Mutating a nanobody against CueR

The target is the HTH-type transcriptional regulator CueR from Cellvibrionales.

Target sequence: MNISQAARASGLSAKTIRYYEDIGLVVPAQRADNGYRQYGEADLDELQFLSRARQMGFDLDECRQLLSLLRDHSRHSAQARELVLEKSRQVRERIRQLKVMQRQLDDMARRCRGDDGPDCAILDDLSGGEHRHV

Starting nanobody, numbered sequentially along the chain: QVQLQESGGGLVQAGGSLRLSCAASGSGFRLLVVDWDRQAPGKQRELVATITPSGKTNYADSVKGRFTISRDNAKNTVYLQMNSLKPEDTAVYYCNALIIDPNDQLADYWGQGTQVTVSS

Here is the predicted structure of the unmutated complex.
């Protein structure tokens, strides 16, 4: 498949795939007779693995470590487990922060019913010069 | 917040030169892979040049030997030096880039474009 097809199938942009090749995160794709990049099944599997890992919040160095463990097929489950557990802790903290933001938004909405009337606590708050926050 | 800003376009006589710039604004944002595209009226957008963070470059055949893409990482800016300009080079030139933010997030951005007009 070409780079456009690989991007679509992995959920990565074509520039992201070229970047991963440039920094050595993935092996550069082989070239077809017309000079365009060609991606095989193994290439796509790694790109899809990276796409999922990035969506879970692993940075590029962590992704490099995870790919190294994937390629080795040996006893690295403890190292992979530790990376995942630390990421899970970070996600839990982010969930806590988002719940605080949700409560703040609910409180703002409670103060303003959003009817056709002229009074609205949200608009009053904004008229006072404070920045909108969520 | 990140913005890509192209500059350096204008009117030039055939055989002349222009230098386009593409700069990313914002603290901690960096340009990674950068492409220059162009689009002439009534034509499809065409890739002109690309540069990677390692400095690898590629050019469209129509501009090889006349155009040079370069980068200044300290200024977070990419340049397109256009020499020996021809009327066929008349187009809107777009910078489009992969950018990394301080939180290690990657995103694609496009600039607004800059007009290059080459008179015969």
């Amino acid at each position: 498949m070409n780079i456009s097809q690989a991007a679509r199938a992995s959920g990565l942009s074509a520039k992201t795939i070229r970047y991963y090749e440039d920094i050595g995160l993935v092996v550069p794709a082989q070239r077809a007779d017309n000079g365009y990049r060609q991606y095989g099944e193994a290439d796509l599997d790694e790109l899809q693995f990276l796409s999922r890992a990035r969506q879970m919040g692993f940075d590029l160095d962590e992704c490099r470590q995870l790919l190294s463990l994937l390629r080795d097929h040996s006893r690295h489950s403890a190292q992979a487990r530790e990376l995942v557990l630390e990421k899970s802790r970070q996600v839990r903290e982010r969930i806590r922060q988002l719940k605080v933001m949700q409560r703040q938004l609910d409180d703002m909405a409670r103060r303003c019913r959003g009817d056709d009337g002229p009074d609205c606590a949200i608009l009053d708050d904004l008229s006072g010069g404070e920045h909108r926050h969520v | 917040q990140v913005q890509l800003q192209e500059s350096g376009g204008g009117l030039v006589q055939a055989g002349g030169s222009l230098r386009l710039s593409c700069a990313a604004s914002g603290s901690g944002f960096r340009l990674l892979v950068v492409d220059w595209d162009r689009q002439a009226p009534g034509k499809q957008r065409e890739l002109v040049a690309t540069i990677t963070p390692s400095g690898k470059t590629n050019y469209a055949d129509s501009v090889k030997g006349r155009f040079t893409i370069s980068r200044d990482n300290a200024k977070n800016t990419v340049y397109l030096q256009m020499n020996s300009l021809k009327p066929e080079d008349t187009a809107v030139y777009y910078c489009n880039a992969l950018i990394i933010d301080p939180n290690d997030q990657l995103a694609d951005y496009w600039g607004q474009g800059t007009q290059v007009t080459v008179s015969s």

All structures and all shifts in binding described here are computed predictions, and none has been checked by experiment.

The first trial makes the mutation V33->Y in the binder's CDR1. In predicted binding, this variant falls far short of the starting design, which serves as the baseline. V33 rests against the target's K15, R18 and Y19, whereas with tyrosine the nanobody cannot be placed reliably on the target. The space between those side chains probably suits a small branched residue and cannot take a ring. Valine stays.

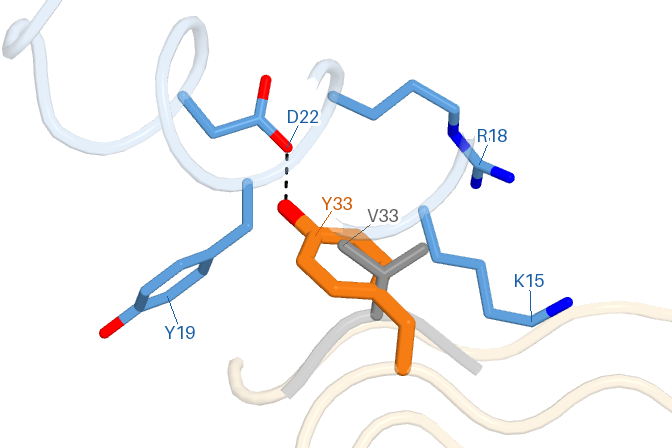
V33->Y, with the old side chain in gray, the new one in orange, and target residues K15, R18, Y19 and D22 in blue. Throughout, dashed lines are the polar contacts of just the one model drawn; the text follows the consensus of the predictions, so the two can differ.

Upon S54->R in CDR2, the complex is predicted to form less readily. S54 hydrogen-bonds to the target's D22 through both its backbone and its hydroxyl, and the arginine variant yields no dependable bound structure. Arginine might seem a natural partner for aspartate, but its length probably keeps it from reproducing this close-range arrangement. The baseline keeps serine.

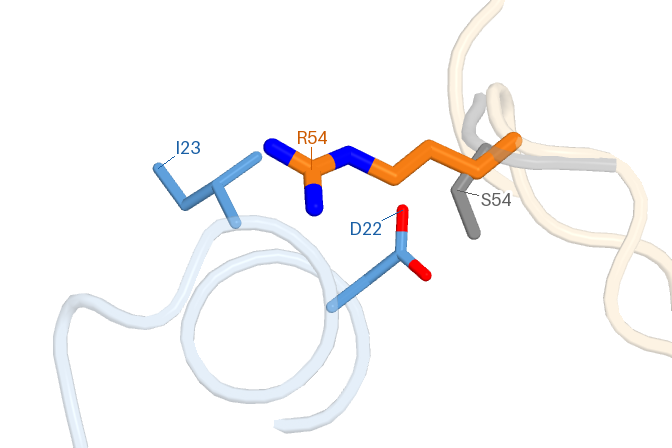
S54->R beside the target's D22 and I23.

With K56->T introduced in CDR2, the binder's predicted affinity rises. Lysine and threonine each only graze the target's D22, so the contacts do not explain the gain. One possibility is that shedding a positive charge helps on a target surface rich in arginine and lysine. T56 joins the baseline.

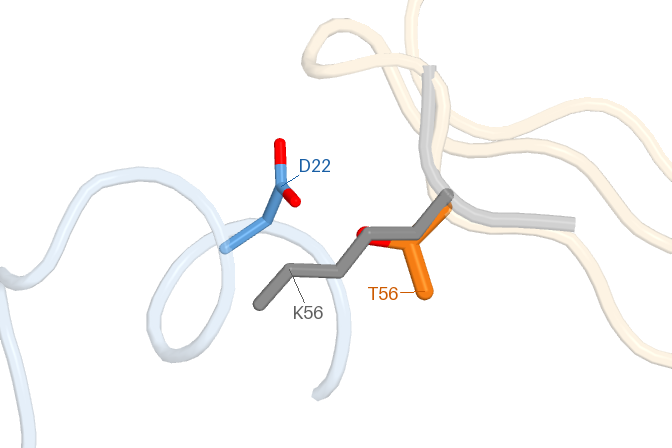
K56->T shown with the target's D22.

The D104->V variant, mutated in CDR3, is predicted to underperform the baseline by a wide margin. D104 holds the target's R54 with a salt bridge and a backbone hydrogen bond, and with valine no convincing complex emerges. Valine cannot pair with a positive charge, so the loss of the salt bridge is a likely cause. D104 is retained.

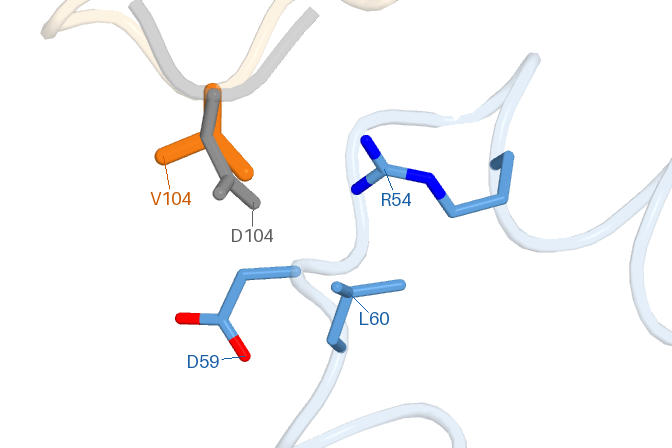
D104->V near the target's R54, D59 and L60.

Upon D35->I/S54->T, in CDR1 and CDR2, the complex is expected to form far less readily. In the baseline, D35 lies against the target's K15 and forms salt bridges with K15 and R18, while the binder's S54 hydrogen-bonds to the target's D22. The variant's position on the target is too uncertain to read new contacts. Isoleucine removes a complementary charge and threonine adds a methyl group at a polar contact, but their effects cannot be separated. Neither is kept.

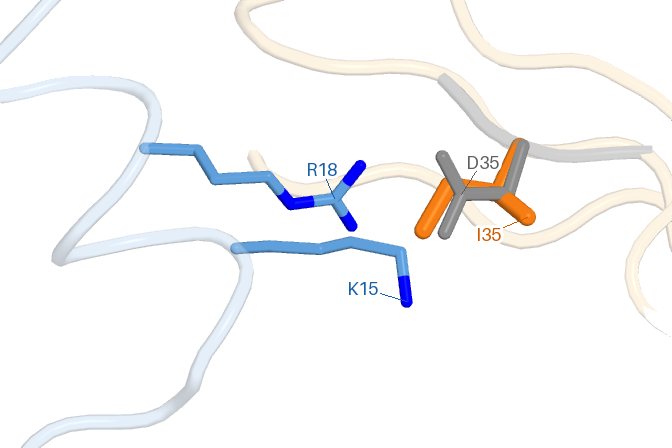
D35->I with the target's K15 and R18, the variant superimposed on the baseline's pose.

With N58->D/D108->E introduced, in CDR2 and CDR3, the computed affinity rises. N58 has no lasting contact, whereas D58 forms salt bridges with the target's R18 and R37. E108 does what D108 did, hydrogen-bonding to the target's S13 and pairing with its K15.

Other contacts shift as well. The target's R18 loses its salt bridge to the binder's D35, and now leans on the binder's T50 instead of hydrogen-bonding to it. The binder's D104 settles against the target's D59, and the binder's L106 leaves the target's Y19. The new salt bridges are a plausible source of the gain, though this trial cannot assign it to either mutation. Both enter the baseline.

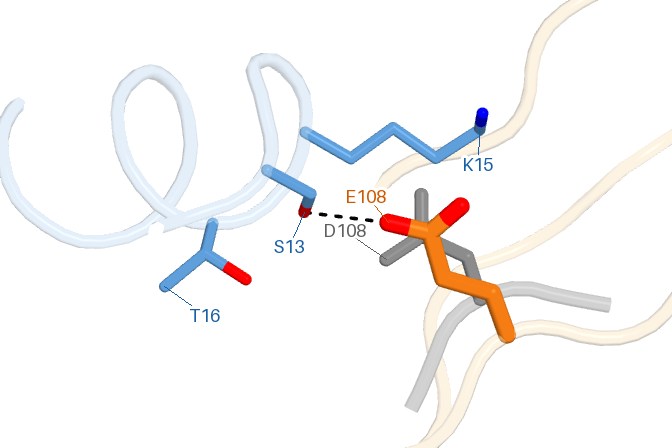
D108->E alongside the target's S13, K15 and T16.

The L98->F variant, in CDR3, trails far behind the baseline in modelled binding. L98 nestles against the target's K15 and Y19, and phenylalanine leaves the binding mode unresolved. Both side chains are hydrophobic, which suggests that the trouble lies in the size and rigidity of the ring. Leucine stays.

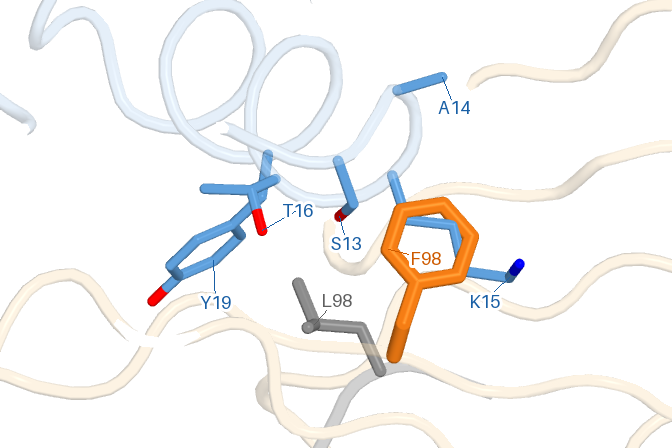
L98->F overlaid on the baseline's pose, with target residues including K15, T16 and Y19.

Upon T52->N/A97->D, in CDR2 and CDR3, the modelled complex forms less readily. N52 keeps threonine's hydrogen bond and close contact with the target's D22, and D97, like alanine, only brushes the target's K15. Elsewhere the binder's E108 loses its salt bridge to K15, while its D35, T50 and L106 return to the contacts they had in the starting design. The contacts at the mutated positions do not explain the decline, and neither mutation can be singled out. Both are dropped.

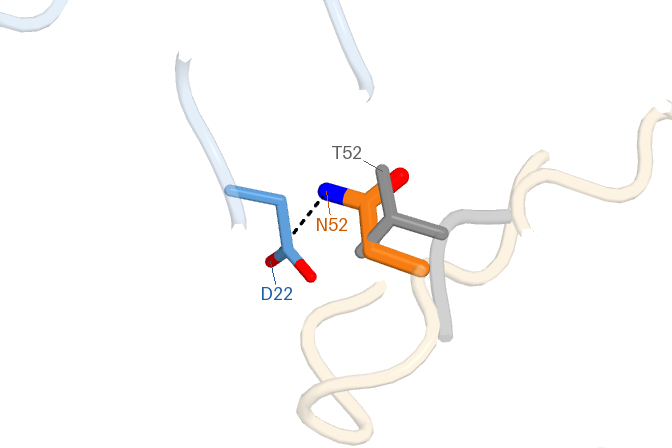
T52->N next to the target's D22.

With L106->I introduced in CDR3, the predicted affinity falls. Leucine lies against the target's Y20, and isoleucine trades that contact for Y19. The binder's D35 and T50 regain their polar links to the target's R18, while its E108 moves against the target's K15 and loses the hydrogen bond to S13. Isoleucine branches closer to the backbone, a shape that may fit this aromatic patch less well. The baseline is unchanged.

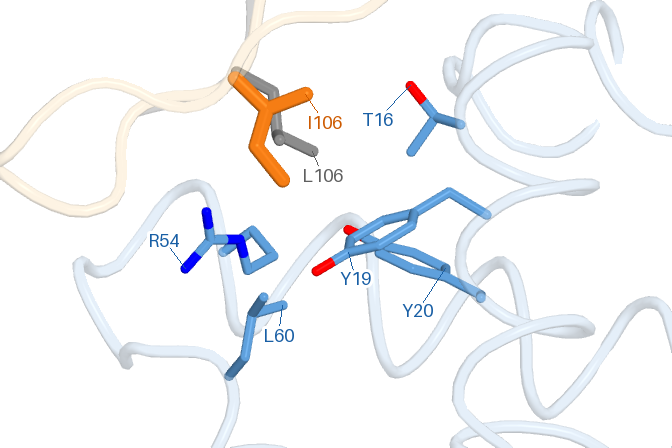
L106->I among the target's T16, Y19, Y20, R54 and L60.

The D104->L variant is predicted to bind less well than the baseline. In this baseline, D104 has its salt bridge and backbone hydrogen bond with the target's R54, touches D59, and hydrogen-bonds to the backbone of L60. Leucine retains only a glancing contact with R54. Together with the valine result, this suggests that the site depends on charge and hydrogen bonding that a hydrocarbon side chain cannot supply. Aspartate stays.

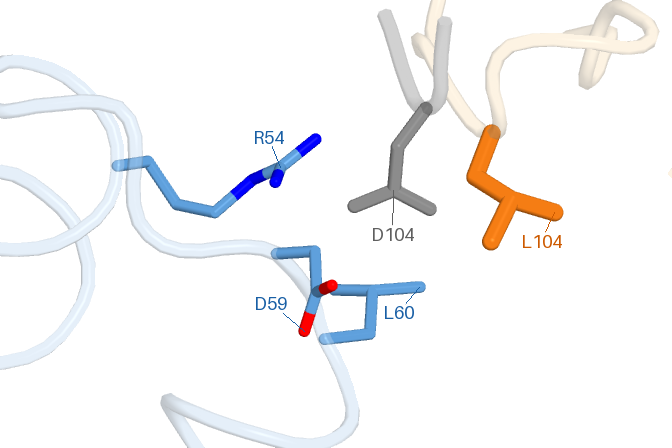
D104->L shown with the target's R54, D59 and L60.

Upon N96->F in CDR3, the complex is predicted to form much less readily. N96 sits against the target's K15 and hydrogen-bonds to it, while the phenylalanine variant has no trustworthy placement. The ring cannot make that hydrogen bond and probably crowds a lysine already surrounded by binder side chains. N96 is kept.

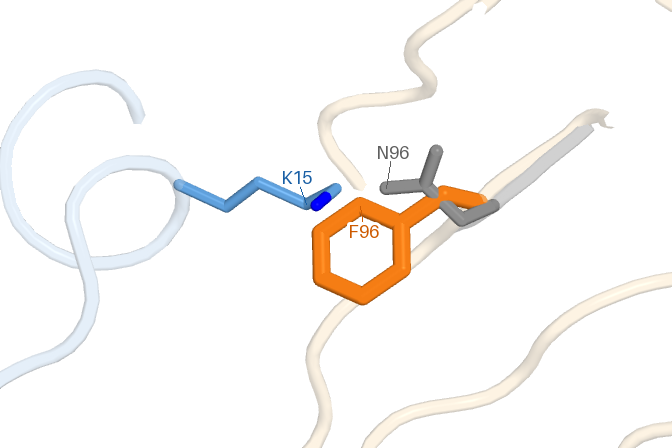
N96->F and the target's K15, with the variant laid over the baseline's pose.

With L106->F introduced, the modelled affinity rises. Where leucine rests on the target's Y20 alone, phenylalanine reaches T16, Y19, Y20 and L60. This patch appears to have room for a broad, flat ring, which can cover the tyrosines and the nearby nonpolar surface at once. As the only mutation in the trial, it can take the credit, and F106 becomes part of the baseline.

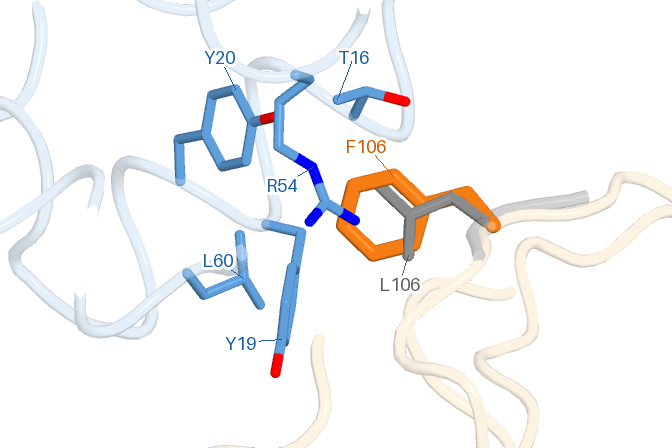
L106->F among the target's T16, Y19, Y20, R54 and L60.

The Q105->G variant, in CDR3, underperforms the baseline in computed binding. Q105 only skims the target's R54, and glycine makes no consistent contact, so the contacts explain little. Glycine may loosen the backbone between the binder's D104 and F106, making it harder to hold them in place. Glutamine remains.

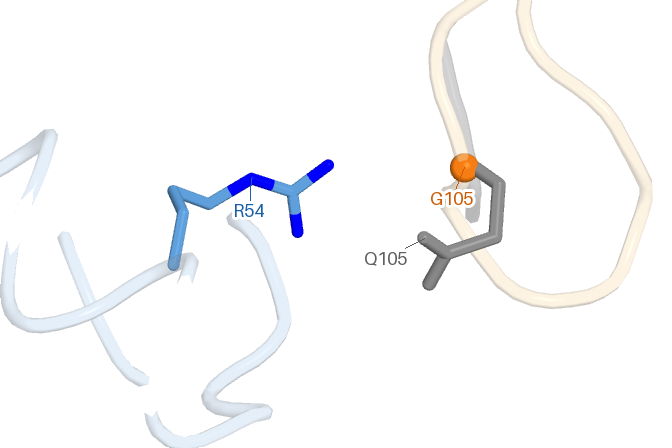
Q105->G near the target's R54.

Upon D58->N/F106->L, which restores the starting residue at both positions, the complex is expected to form far less readily. In the baseline, D58 forms salt bridges with the target's R18, R31 and R37, while N58 scarcely reaches R31. The broad contact of F106 shrinks to leucine's faint touches on the target's T16, Y20 and R54.

The binder also loses T50's contact with the target's R18 and a hydrogen bond from its framework residue D61 to the target's Y36. In return, its D35 pairs with R18 again, its E108 rests against the target's K15, and its D104 no longer sits close to the like charge of the target's D59. The L106->F trial already supports the value of the ring. The acid at position 58 probably helps too, but its share is not isolated here. D58 and F106 stay.

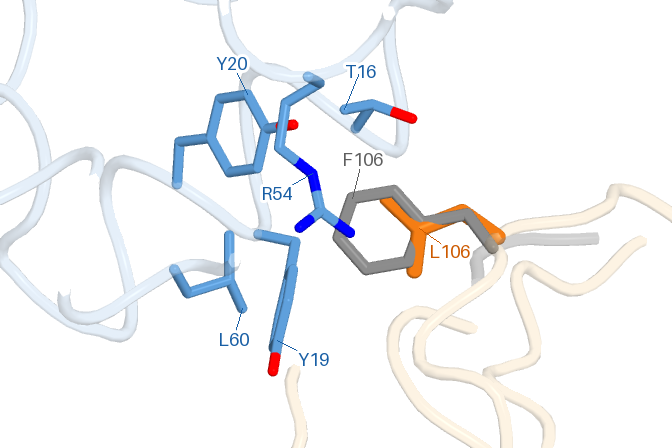
F106->L with the target's T16, Y19, Y20, R54 and L60.

With L32->Y/S54->N introduced, in CDR1 and CDR2, the predicted affinity falls sharply. L32 normally lies against the target's Y19, and the binder's S54 hydrogen-bonds to the target's D22. No reliable arrangement is found for the variant. Each mutation enlarges a side chain in direct contact with the target, so either or both may spoil the fit. Neither is carried forward.

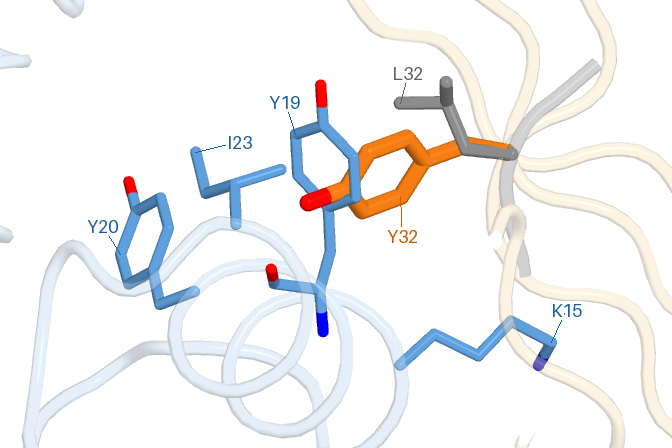
L32->Y superimposed on the baseline's pose, with the target's K15, Y19, Y20 and I23.

The L98->W variant is predicted to bind far more weakly than the baseline. Leucine's fit against the target's K15 and Y19 again gives way to a complex that cannot be modelled with confidence. Phenylalanine and tryptophan fare alike, which strengthens the inference that this space is too tight for an aromatic side chain. L98 is retained.

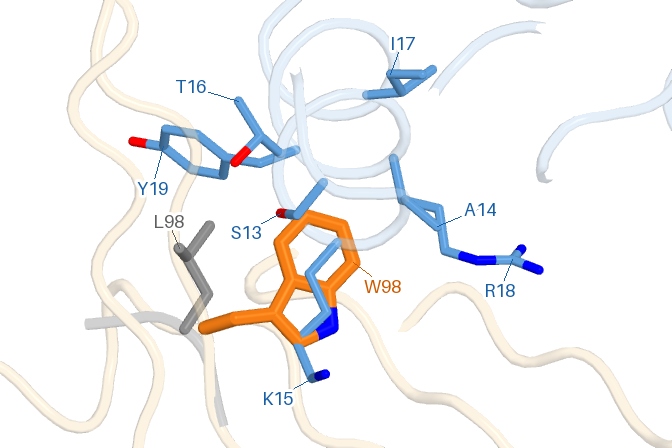
L98->W overlaid on the baseline's pose, with the target's S13 through Y19.

With T56->I introduced, the computed affinity holds about steady. Threonine grazes the target's D22, and isoleucine grazes D22 and R37. A polar and a nonpolar residue serve about equally here, which fits the idea that the earlier gain comes from removing lysine. The baseline keeps T56.

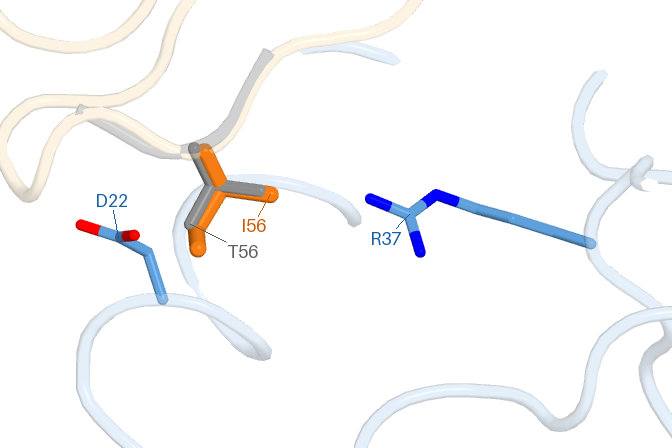
T56->I beside the target's D22 and R37.

The best design overall carries K56->T/N58->D/L106->F/D108->E. It is predicted to bind far better than the starting nanobody, and its interface is modelled with moderate confidence.

Final sequence: QVQLQESGGGLVQAGGSLRLSCAASGSGFRLLVVDWDRQAPGKQRELVATITPSGTTDYADSVKGRFTISRDNAKNTVYLQMNSLKPEDTAVYYCNALIIDPNDQFAEYWGQGTQVTVSS

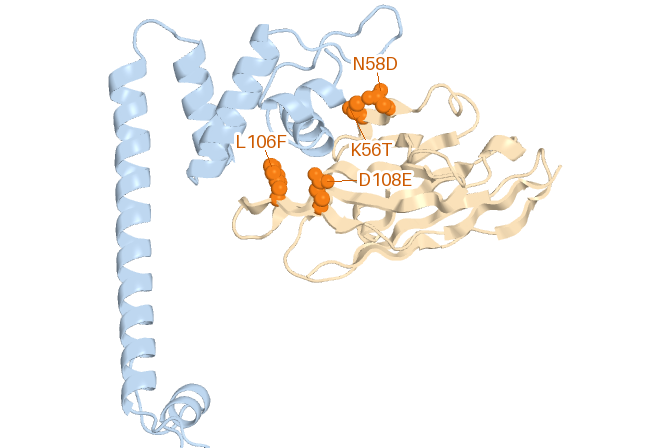
The whole final complex, with the target in pale blue, the binder in pale orange, and the side chains that differ from the start as orange spheres.

The predictions favor a binder that meets CueR's positive charges with acidic side chains. The binder's D35 and E108 pair with the target's K15, its D104 with the target's R54, and its D58 with the target's R18, R31 and R37. Of these, only D104 is tested on its own. Short hydrogen-bonding residues complete the polar interface, with the binder's T52 and S54 facing the target's D22 and its N96 facing the target's K15. At binder position 56, a neutral residue is preferred to lysine.

Around the target's Y19, the predictions favor compact aliphatic side chains at binder positions 33 and 98, alongside the retained L32, and phenylalanine at 106, where the ring can extend to the target's Y20 and L60. They argue against aromatic rings at binder positions 33, 96 and 98, hydrophobic replacements for D104, arginine at 54, glycine at 105 and isoleucine at 106.